Target, a DUF402 domain-containing protein from Halonatronomonas betaini: MKTGLYKWGDYDFQYNFELIDVFKIVPNGVLCLTSALAYYDLTTYNPWQYEIAIERSKKVTLADYPPIKLVYFSSKQLELGIIEVDIDGHTVRIYDLEKTICDCVRYRNKIGIDIVKEGIKEYLKRKDKDLNKLMKYAEVCRVQKIIKEYLEVLI

Starting binder, a nanobody: QVQLQESGGGLVQAGGSLRLSCAASGSVVDFYRMDWDRQAPGKQRELVATIKGYIIAEYADSVKGRFTISRDNAKNTVYLQMNSLKPEDTAVYYCNARAKSSSGEREEYWGQGTQVTVSS

Folding the sequences together gives this model.
């Protein structure tokens, strides 16, 4: 329940509070998929929902706003690659670069193969990429074959 | 062709506020990232605030808690609300936006800049 979006007399500052409010609603969630790609500058797609990974057995009551899309991971896949980042003085949980790529490949048929290919292409341009880490995560996420195929075409 | 035009700059006393606007015109484009940068005399251009997609805002440490970036839901205007201004904020402020061209290339657009001067 975000009050800052509709403050009387304020300009449209909704983006400054929405992500923080997401983690008030889903405190143990992790920002993932196209939302994480946007954070890392790996996509030209503009997500309309905050994609939040949670444990498969968990239930969360969502508000009408901010727009959250829950993504359910097994415990092992959920806990891999979580980092905490500071956004405007608040701690946000997000997957690191390599886990974000692995999750996008795993969900390629839901989020779109073109979005995933762009994400990998842009990831490979980064100086802070770690291909060994990527392949270790890919093994855990069971996407090592697919990632290897994309790398062979894109490299 | 896309053109960016900043407005809202000016002279303000320390502790005051300004609101910068950057409007895009020309071809209709869906920007995936919009930034505010600044350049003080004799210094390198620095990133001040960024908004990625519609949902993720980030700030330079020097402006956190004082500046707020926002974007019109219509996707053609970005704002920078600057509160508690300091003389150190004096600079030319530039709008930057990034879009995917019709050929699929990532393209970056810059405005001409607007002067912000903060006096003691």
């Amino acid at each position: 329940m975000k009050t800052g979006l509709y403050k009387w007399g304020d300009y449209d500052f909704q983006y400054n509070f929405e992500l923080i409010d997401v983690f008030k609603i889903v405190p143990n969630g992790v920002l993932c998929l196209t939302s994480a790609l946007a954070y890392y500058d790996l996509t030209t797609y503009n997500p309309w929902q905050y994609e939040i990974a949670i444990e498969r057995s968990k239930k969360v009551t969502l508000a009408d706003y901010p727009p959250i899309k829950l993504v359910y991971f097994s415990s092992k896949q959920l806990e891999l690659g979580i980092i905490e980042v500071d956004i405007d003085g608040h701690t946000v949980r997000i997957y690191d670069l390599e886990k974000t790529i692995c999750d996008c490949v795993r969900y390629r048929n839901k989020i779109g193969i073109d979005i995933v290919k762009e994400g990998i292409k842009e990831y490979l341009k980064r100086k802070d990429k770690d291909l060994n880490k990527l392949m270790k995560y890919a093994e855990v996420c069971r996407v090592q074959k697919i990632i290897k195929e994309y790398l062979e075409v894109l490299i | 062709q896309v053109q960016l035009q900043e407005s809202g700059g000016g002279l303000v006393q320390a502790g005051g506020s300004l609101r910068l606007s950057c409007a895009a015109s020309g071809s209709v484009v869906d920007f995936y990232r919009m930034d505010w940068d600044r350049q003080a005399p004799g210094k390198q251009r620095e990133l001040v605030a960024t908004i990625k997609g519609y949902i993720i805002a980030e700030y330079a440490d020097s402006v956190k808690g004082r500046f707020t970036i926002s974007r019109d839901n219509a996707k053609n205007t970005v704002y920078l609300q600057m509160n508690s201004l300091k003389p150190e904020d004096t600079a030319v402020y530039y709008c930057n936006a990034r879009a995917k061209s019709s050929s699929g290339e990532r393209e970056e657009y810059w405005g001409q800049g607007t002067q912000v001067t903060v006096s003691s």

The site combines helices bearing the target's Y39, E118 and E122, a loop running through D41 to P47, and strand residues including Y50 and D86. Numbering is sequential along each chain rather than by an antibody scheme. All structures and outcomes here are computed, and none has been tested experimentally. Each step edits the parent, the best binder so far.

Q: The binder's G53, in CDR2, grazes target N46. Does G53Y compromise predicted binding?

A: Yes, severely, and the parent stays. No reliable pose emerges. Glycine probably fits where a bulky ring cannot.

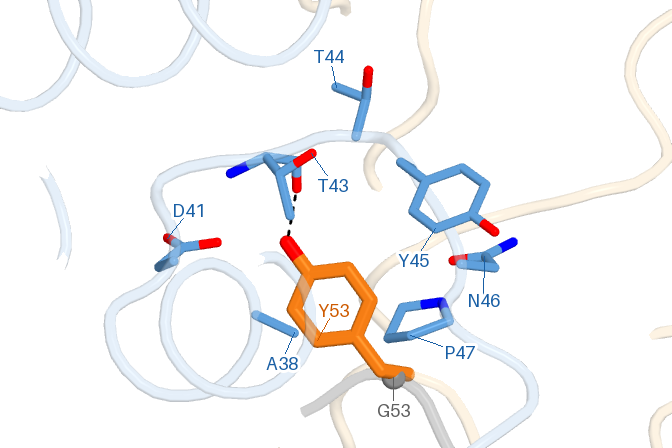
G53Y near target T44, N46 and P47, with the old side chain gray, the new one orange and target residues blue. Only one of the repeated predictions is pictured each time, with dashes for its possible hydrogen bonds; the discussion ignores those that don't recur across predictions.

Q: The binder's I55 (CDR2) rests on target P47 and Y50, and its K100 (CDR3) on target T44. Does I55D+K100F improve predicted binding?

A: No, it is far worse, with no dependable pose. Burying aspartate against rings could be costly, but the two effects cannot be separated.

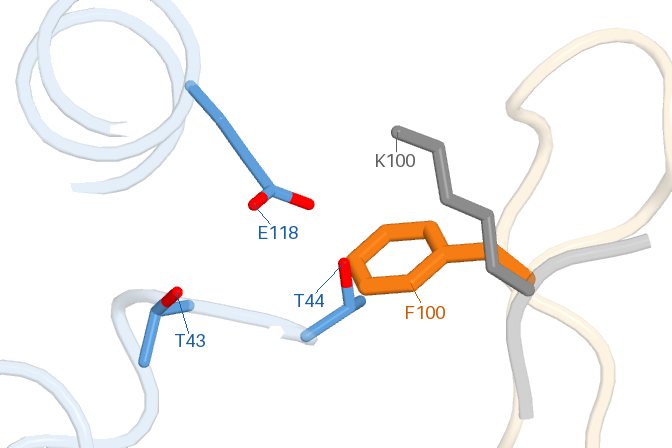
K100F, laid onto the parent's pose, near target T43, T44 and E118.

Q: The binder's Y54, in CDR2, has a backbone hydrogen bond to target Y15 and lies against N46. Does Y54W strengthen or weaken the modelled complex?

A: It strengthens it, giving a new parent. W54 packs on both residues, and binder I55 gains target S35, although binder Q81 leaves target F13. The broader ring may suit this pose.

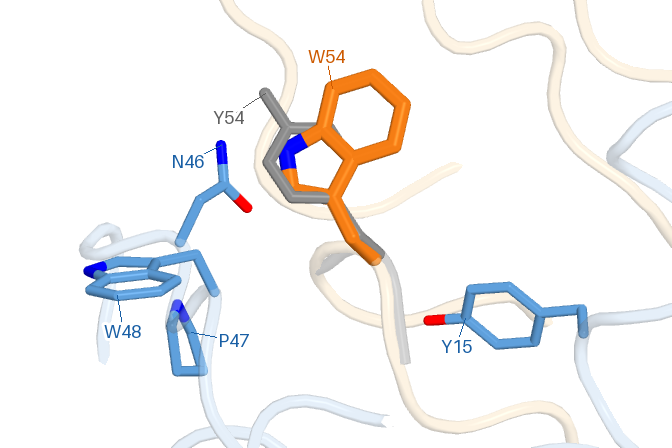
Y54W beside target Y15, N46 and P47.

Q: The binder's R106, in CDR3, touches target T44 and forms salt bridges with E118 and E122. Does R106Y compromise predicted binding?

A: No, it roughly matches the parent, which is retained. Tyrosine keeps the T44 contact and hydrogen-bonds to both glutamates, so a neutral donor apparently suffices.

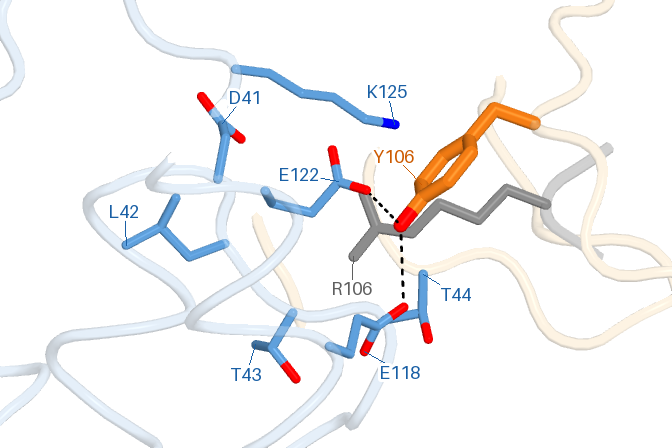
R106Y with target T44, E118 and E122.

Q: The binder's I55 now sits against target S35, P47 and Y50. Does I55S make for better predicted binding?

A: No, it is much worse. Serine touches and hydrogen-bonds to Y50 but loses the other two. The pose shifts, and binder D30 loses its hydrogen bond to target N46. This patch seems to need nonpolar bulk.

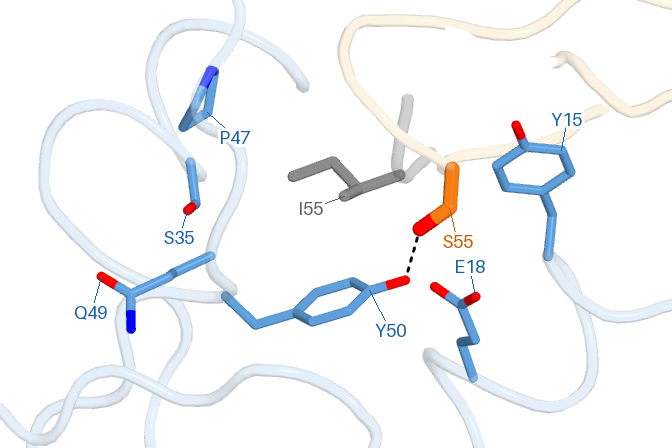
I55S near target S35, P47 and Y50.

Q: The binder's R106 still pairs with target E118 and E122. Does R106D strengthen or weaken the modelled complex?

A: It weakens it greatly, leaving no trustworthy pose. Aspartate is short, cannot donate hydrogen bonds as arginine and tyrosine do, and probably repels the glutamates.

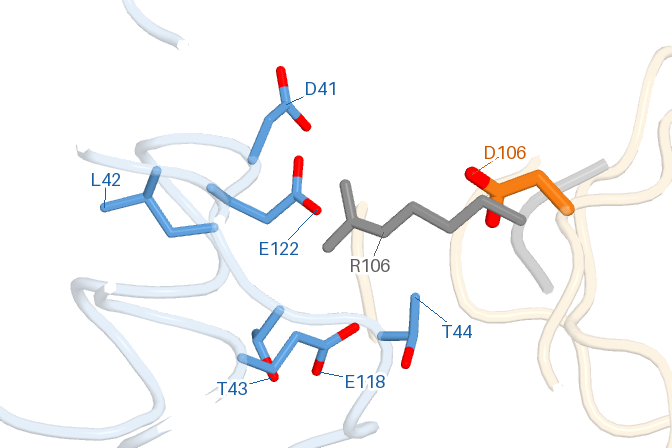
R106D near target T44, E118 and E122.

Q: The binder's F31, in CDR1, hydrogen-bonds through its backbone to target N46. Does F31Y hurt predicted binding?

A: No, it is about level, and the parent stays. That bond persists, though a salt bridge from binder R19 to target D12 disappears. The ring makes no target contact, so the added hydroxyl probably matters little.

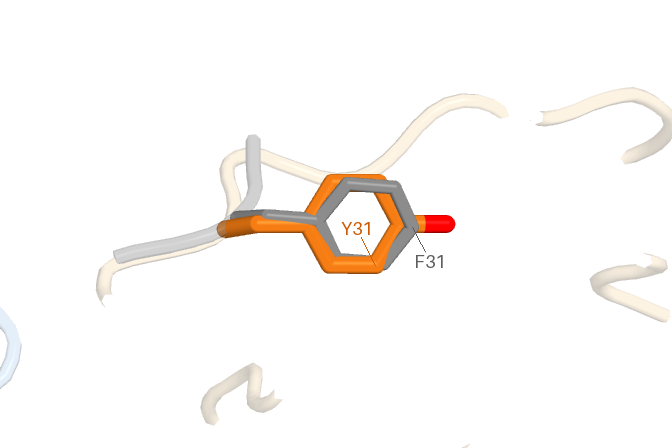
F31Y, with no target residue close enough to be drawn.

Q: The binder's I55 covers target S35, P47 and Y50. Does I55V raise predicted affinity?

A: No, it falls. In a shifted pose, valine keeps only Y50, with packing and a backbone hydrogen bond. It fares less badly than serine, consistent with a side chain that is suitably nonpolar but too small.

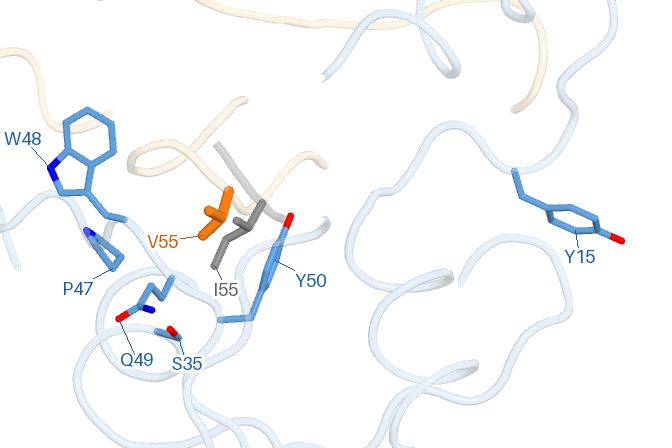
I55V near target S35, P47 and Y50.

Q: In CDR2, the binder's A57 skims target Y15, N16 and I87, while its E58 only brushes target Y39. Does A57I+E58I strengthen or weaken the modelled complex?

A: It strengthens it, and both edits carry forward. I58 packs on Y39, and I57 lightly touches target I87 and D88. As the pose shifts, binder W54 gains a backbone hydrogen bond with target P47, and binder I55 trades target S35 for W48 and Q49. Nonpolar contact with Y39 may help, but neither edit is tested alone.

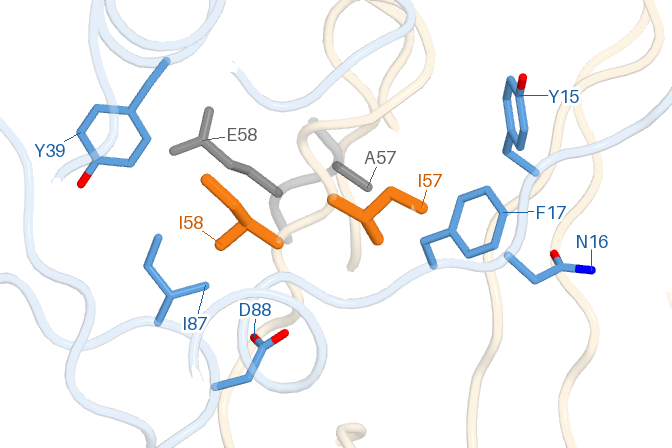
A57I+E58I near target Y39, I87 and D88.

Q: The binder's I55 now lines target P47 through Y50, with a backbone hydrogen bond to Y50. Does I55F compromise predicted binding?

A: No, it improves it and becomes the parent. Phenylalanine spans target S35, P47 and Y50, although binder W54 loses its bond to P47. After serine and valine, this suggests that the patch rewards a large hydrophobic surface.

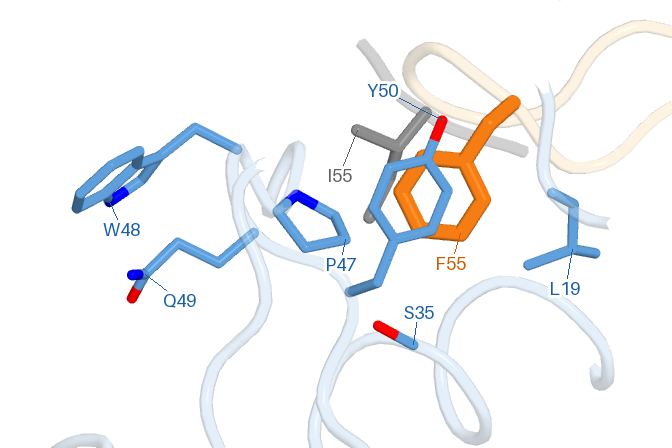
I55F with target S35, P47 and Y50.

Q: The binder's G53 still has only glancing contact with target N46. Is G53H expected to bind better?

A: No, worse. Histidine touches target A38, T43, T44 and P47, and hydrogen-bonds to N46 and the T43 and Y45 backbones. Yet the pose moves, and binder K52 loses its packing on target Y39. As with tyrosine, a ring here probably disturbs the surrounding fit.

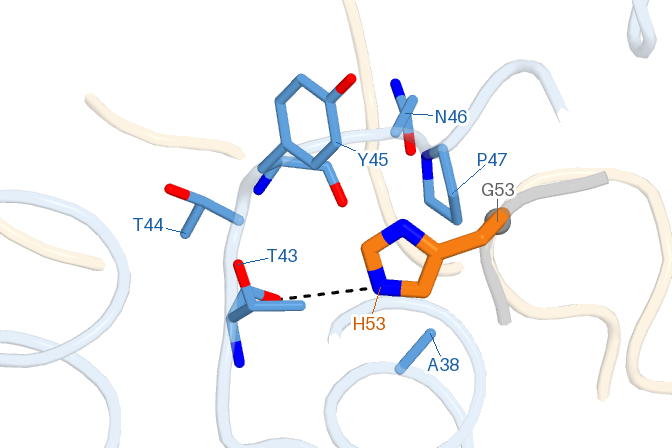
G53H among target T43, T44, Y45 and N46.

Q: The binder's Y32 (CDR1) leans on target T44, while its W54 now just grazes target N46 and P47. Does Y32N+W54N strengthen or weaken the modelled complex?

A: It weakens it sharply. N32 nestles against target A38 and T43 through Y45, bonding to the loop's backbone, while N54 makes only faint contact. In the shifted pose, binder K52 loses its salt bridge to target D41, and binder I57 its backbone bond to target D88. These losses may outweigh the new contacts, though neither edit can be singled out.

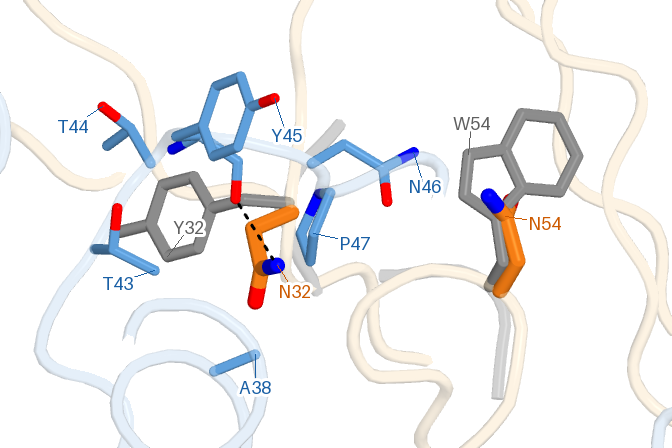
Y32N+W54N along target T44, Y45, N46 and P47.

Q: The binder's I56, in CDR2, rests on target Y39. Does I56F compromise predicted binding?

A: Yes, badly. The ring reaches target L31, S35, A38, Y39 and I87, but binder I57 loses its hold on target D88, and binder I58 comes off Y39. The extra bulk seems to displace its neighbours.

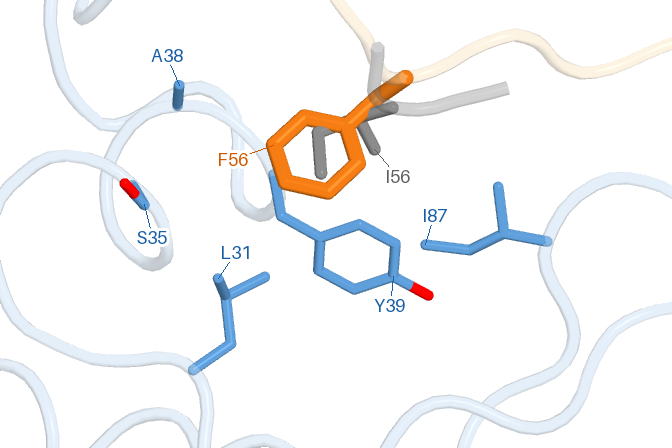
I56F among target L31, S35, Y39 and I87.

Q: The binder's W54 remains in slight contact with target N46 and P47. Does W54Y improve predicted binding?

A: Yes, and it carries forward. Tyrosine packs on target N46, P47 and W48, and binder K52 gains target A38. Tryptophan won earlier, but the pose and nearby residues have since changed, so the preferred ring probably depends on its surroundings.

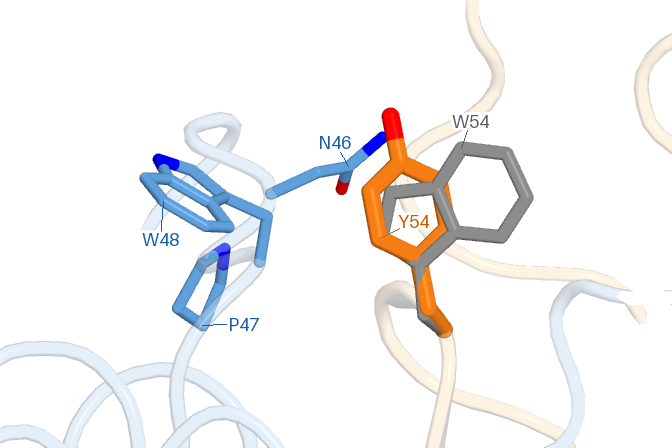
W54Y beside target N46, P47 and W48.

Q: The binder's Y54 lies along target N46, P47 and W48, and its I57 packs on target D88 with a backbone hydrogen bond. Does Y54S+I57Q strengthen or weaken the modelled complex?

A: It weakens it substantially. S54 has no lasting contact, Q57 merely brushes target N16 and F17, and binder F55 leaves target S35 as the pose shifts. Both positions lose their grip, so the cost may be shared.

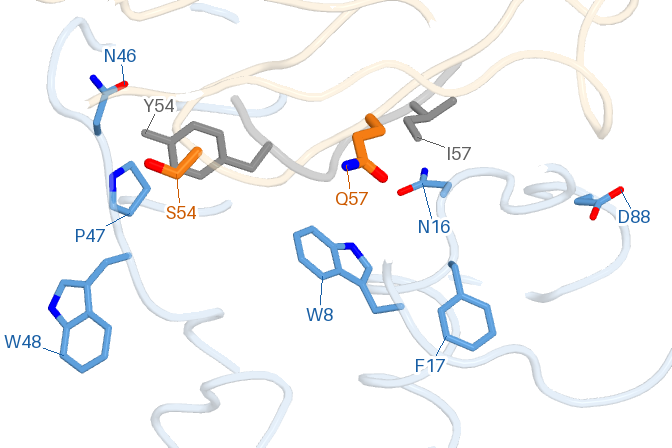
Y54S+I57Q near target N16, F17, P47 and D88.

The best design carries I55F+A57I+E58I, with Y54 restored. Its interface is confidently modelled, and its predicted binding is far better than at the start.

Final sequence: QVQLQESGGGLVQAGGSLRLSCAASGSVVDFYRMDWDRQAPGKQRELVATIKGYFIIIYADSVKGRFTISRDNAKNTVYLQMNSLKPEDTAVYYCNARAKSSSGEREEYWGQGTQVTVSS

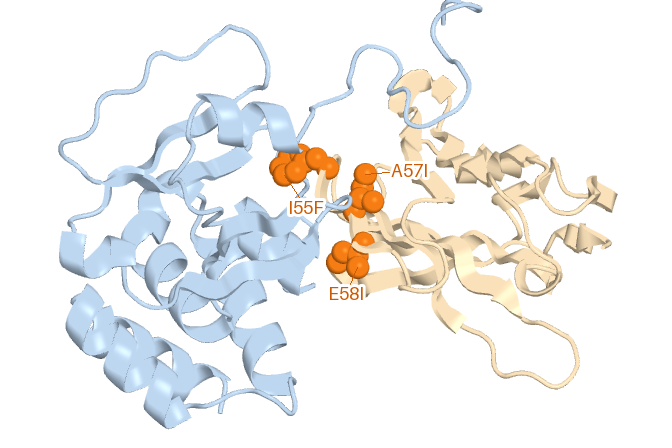
The final complex, target pale blue and binder pale orange, with side chains that differ from the start as orange spheres.

The predictions favor a largely hydrophobic CDR2: phenylalanine at 55 against the target's S35, P47 and Y50, an aromatic at 54 along its N46 to W48, and isoleucines at 56 and 58 on its Y39. Isoleucine at 57, introduced together with 58, meets target D88.

Around this core, the favored design pairs binder R33 and K52 with target D41, and binder K64 with target D86. Binder D30 and F31 hydrogen-bond to target N46, while binder Y32 and K100 cover target T44. Binder position 106 suits a long hydrogen-bond donor, arginine or tyrosine, facing target E118 and E122.

The predictions disfavor rings in place of the binder's G53, phenylalanine at 56, small or polar residues at 55, and aspartate at 106. Added contacts at one position can come at the expense of the fit around it.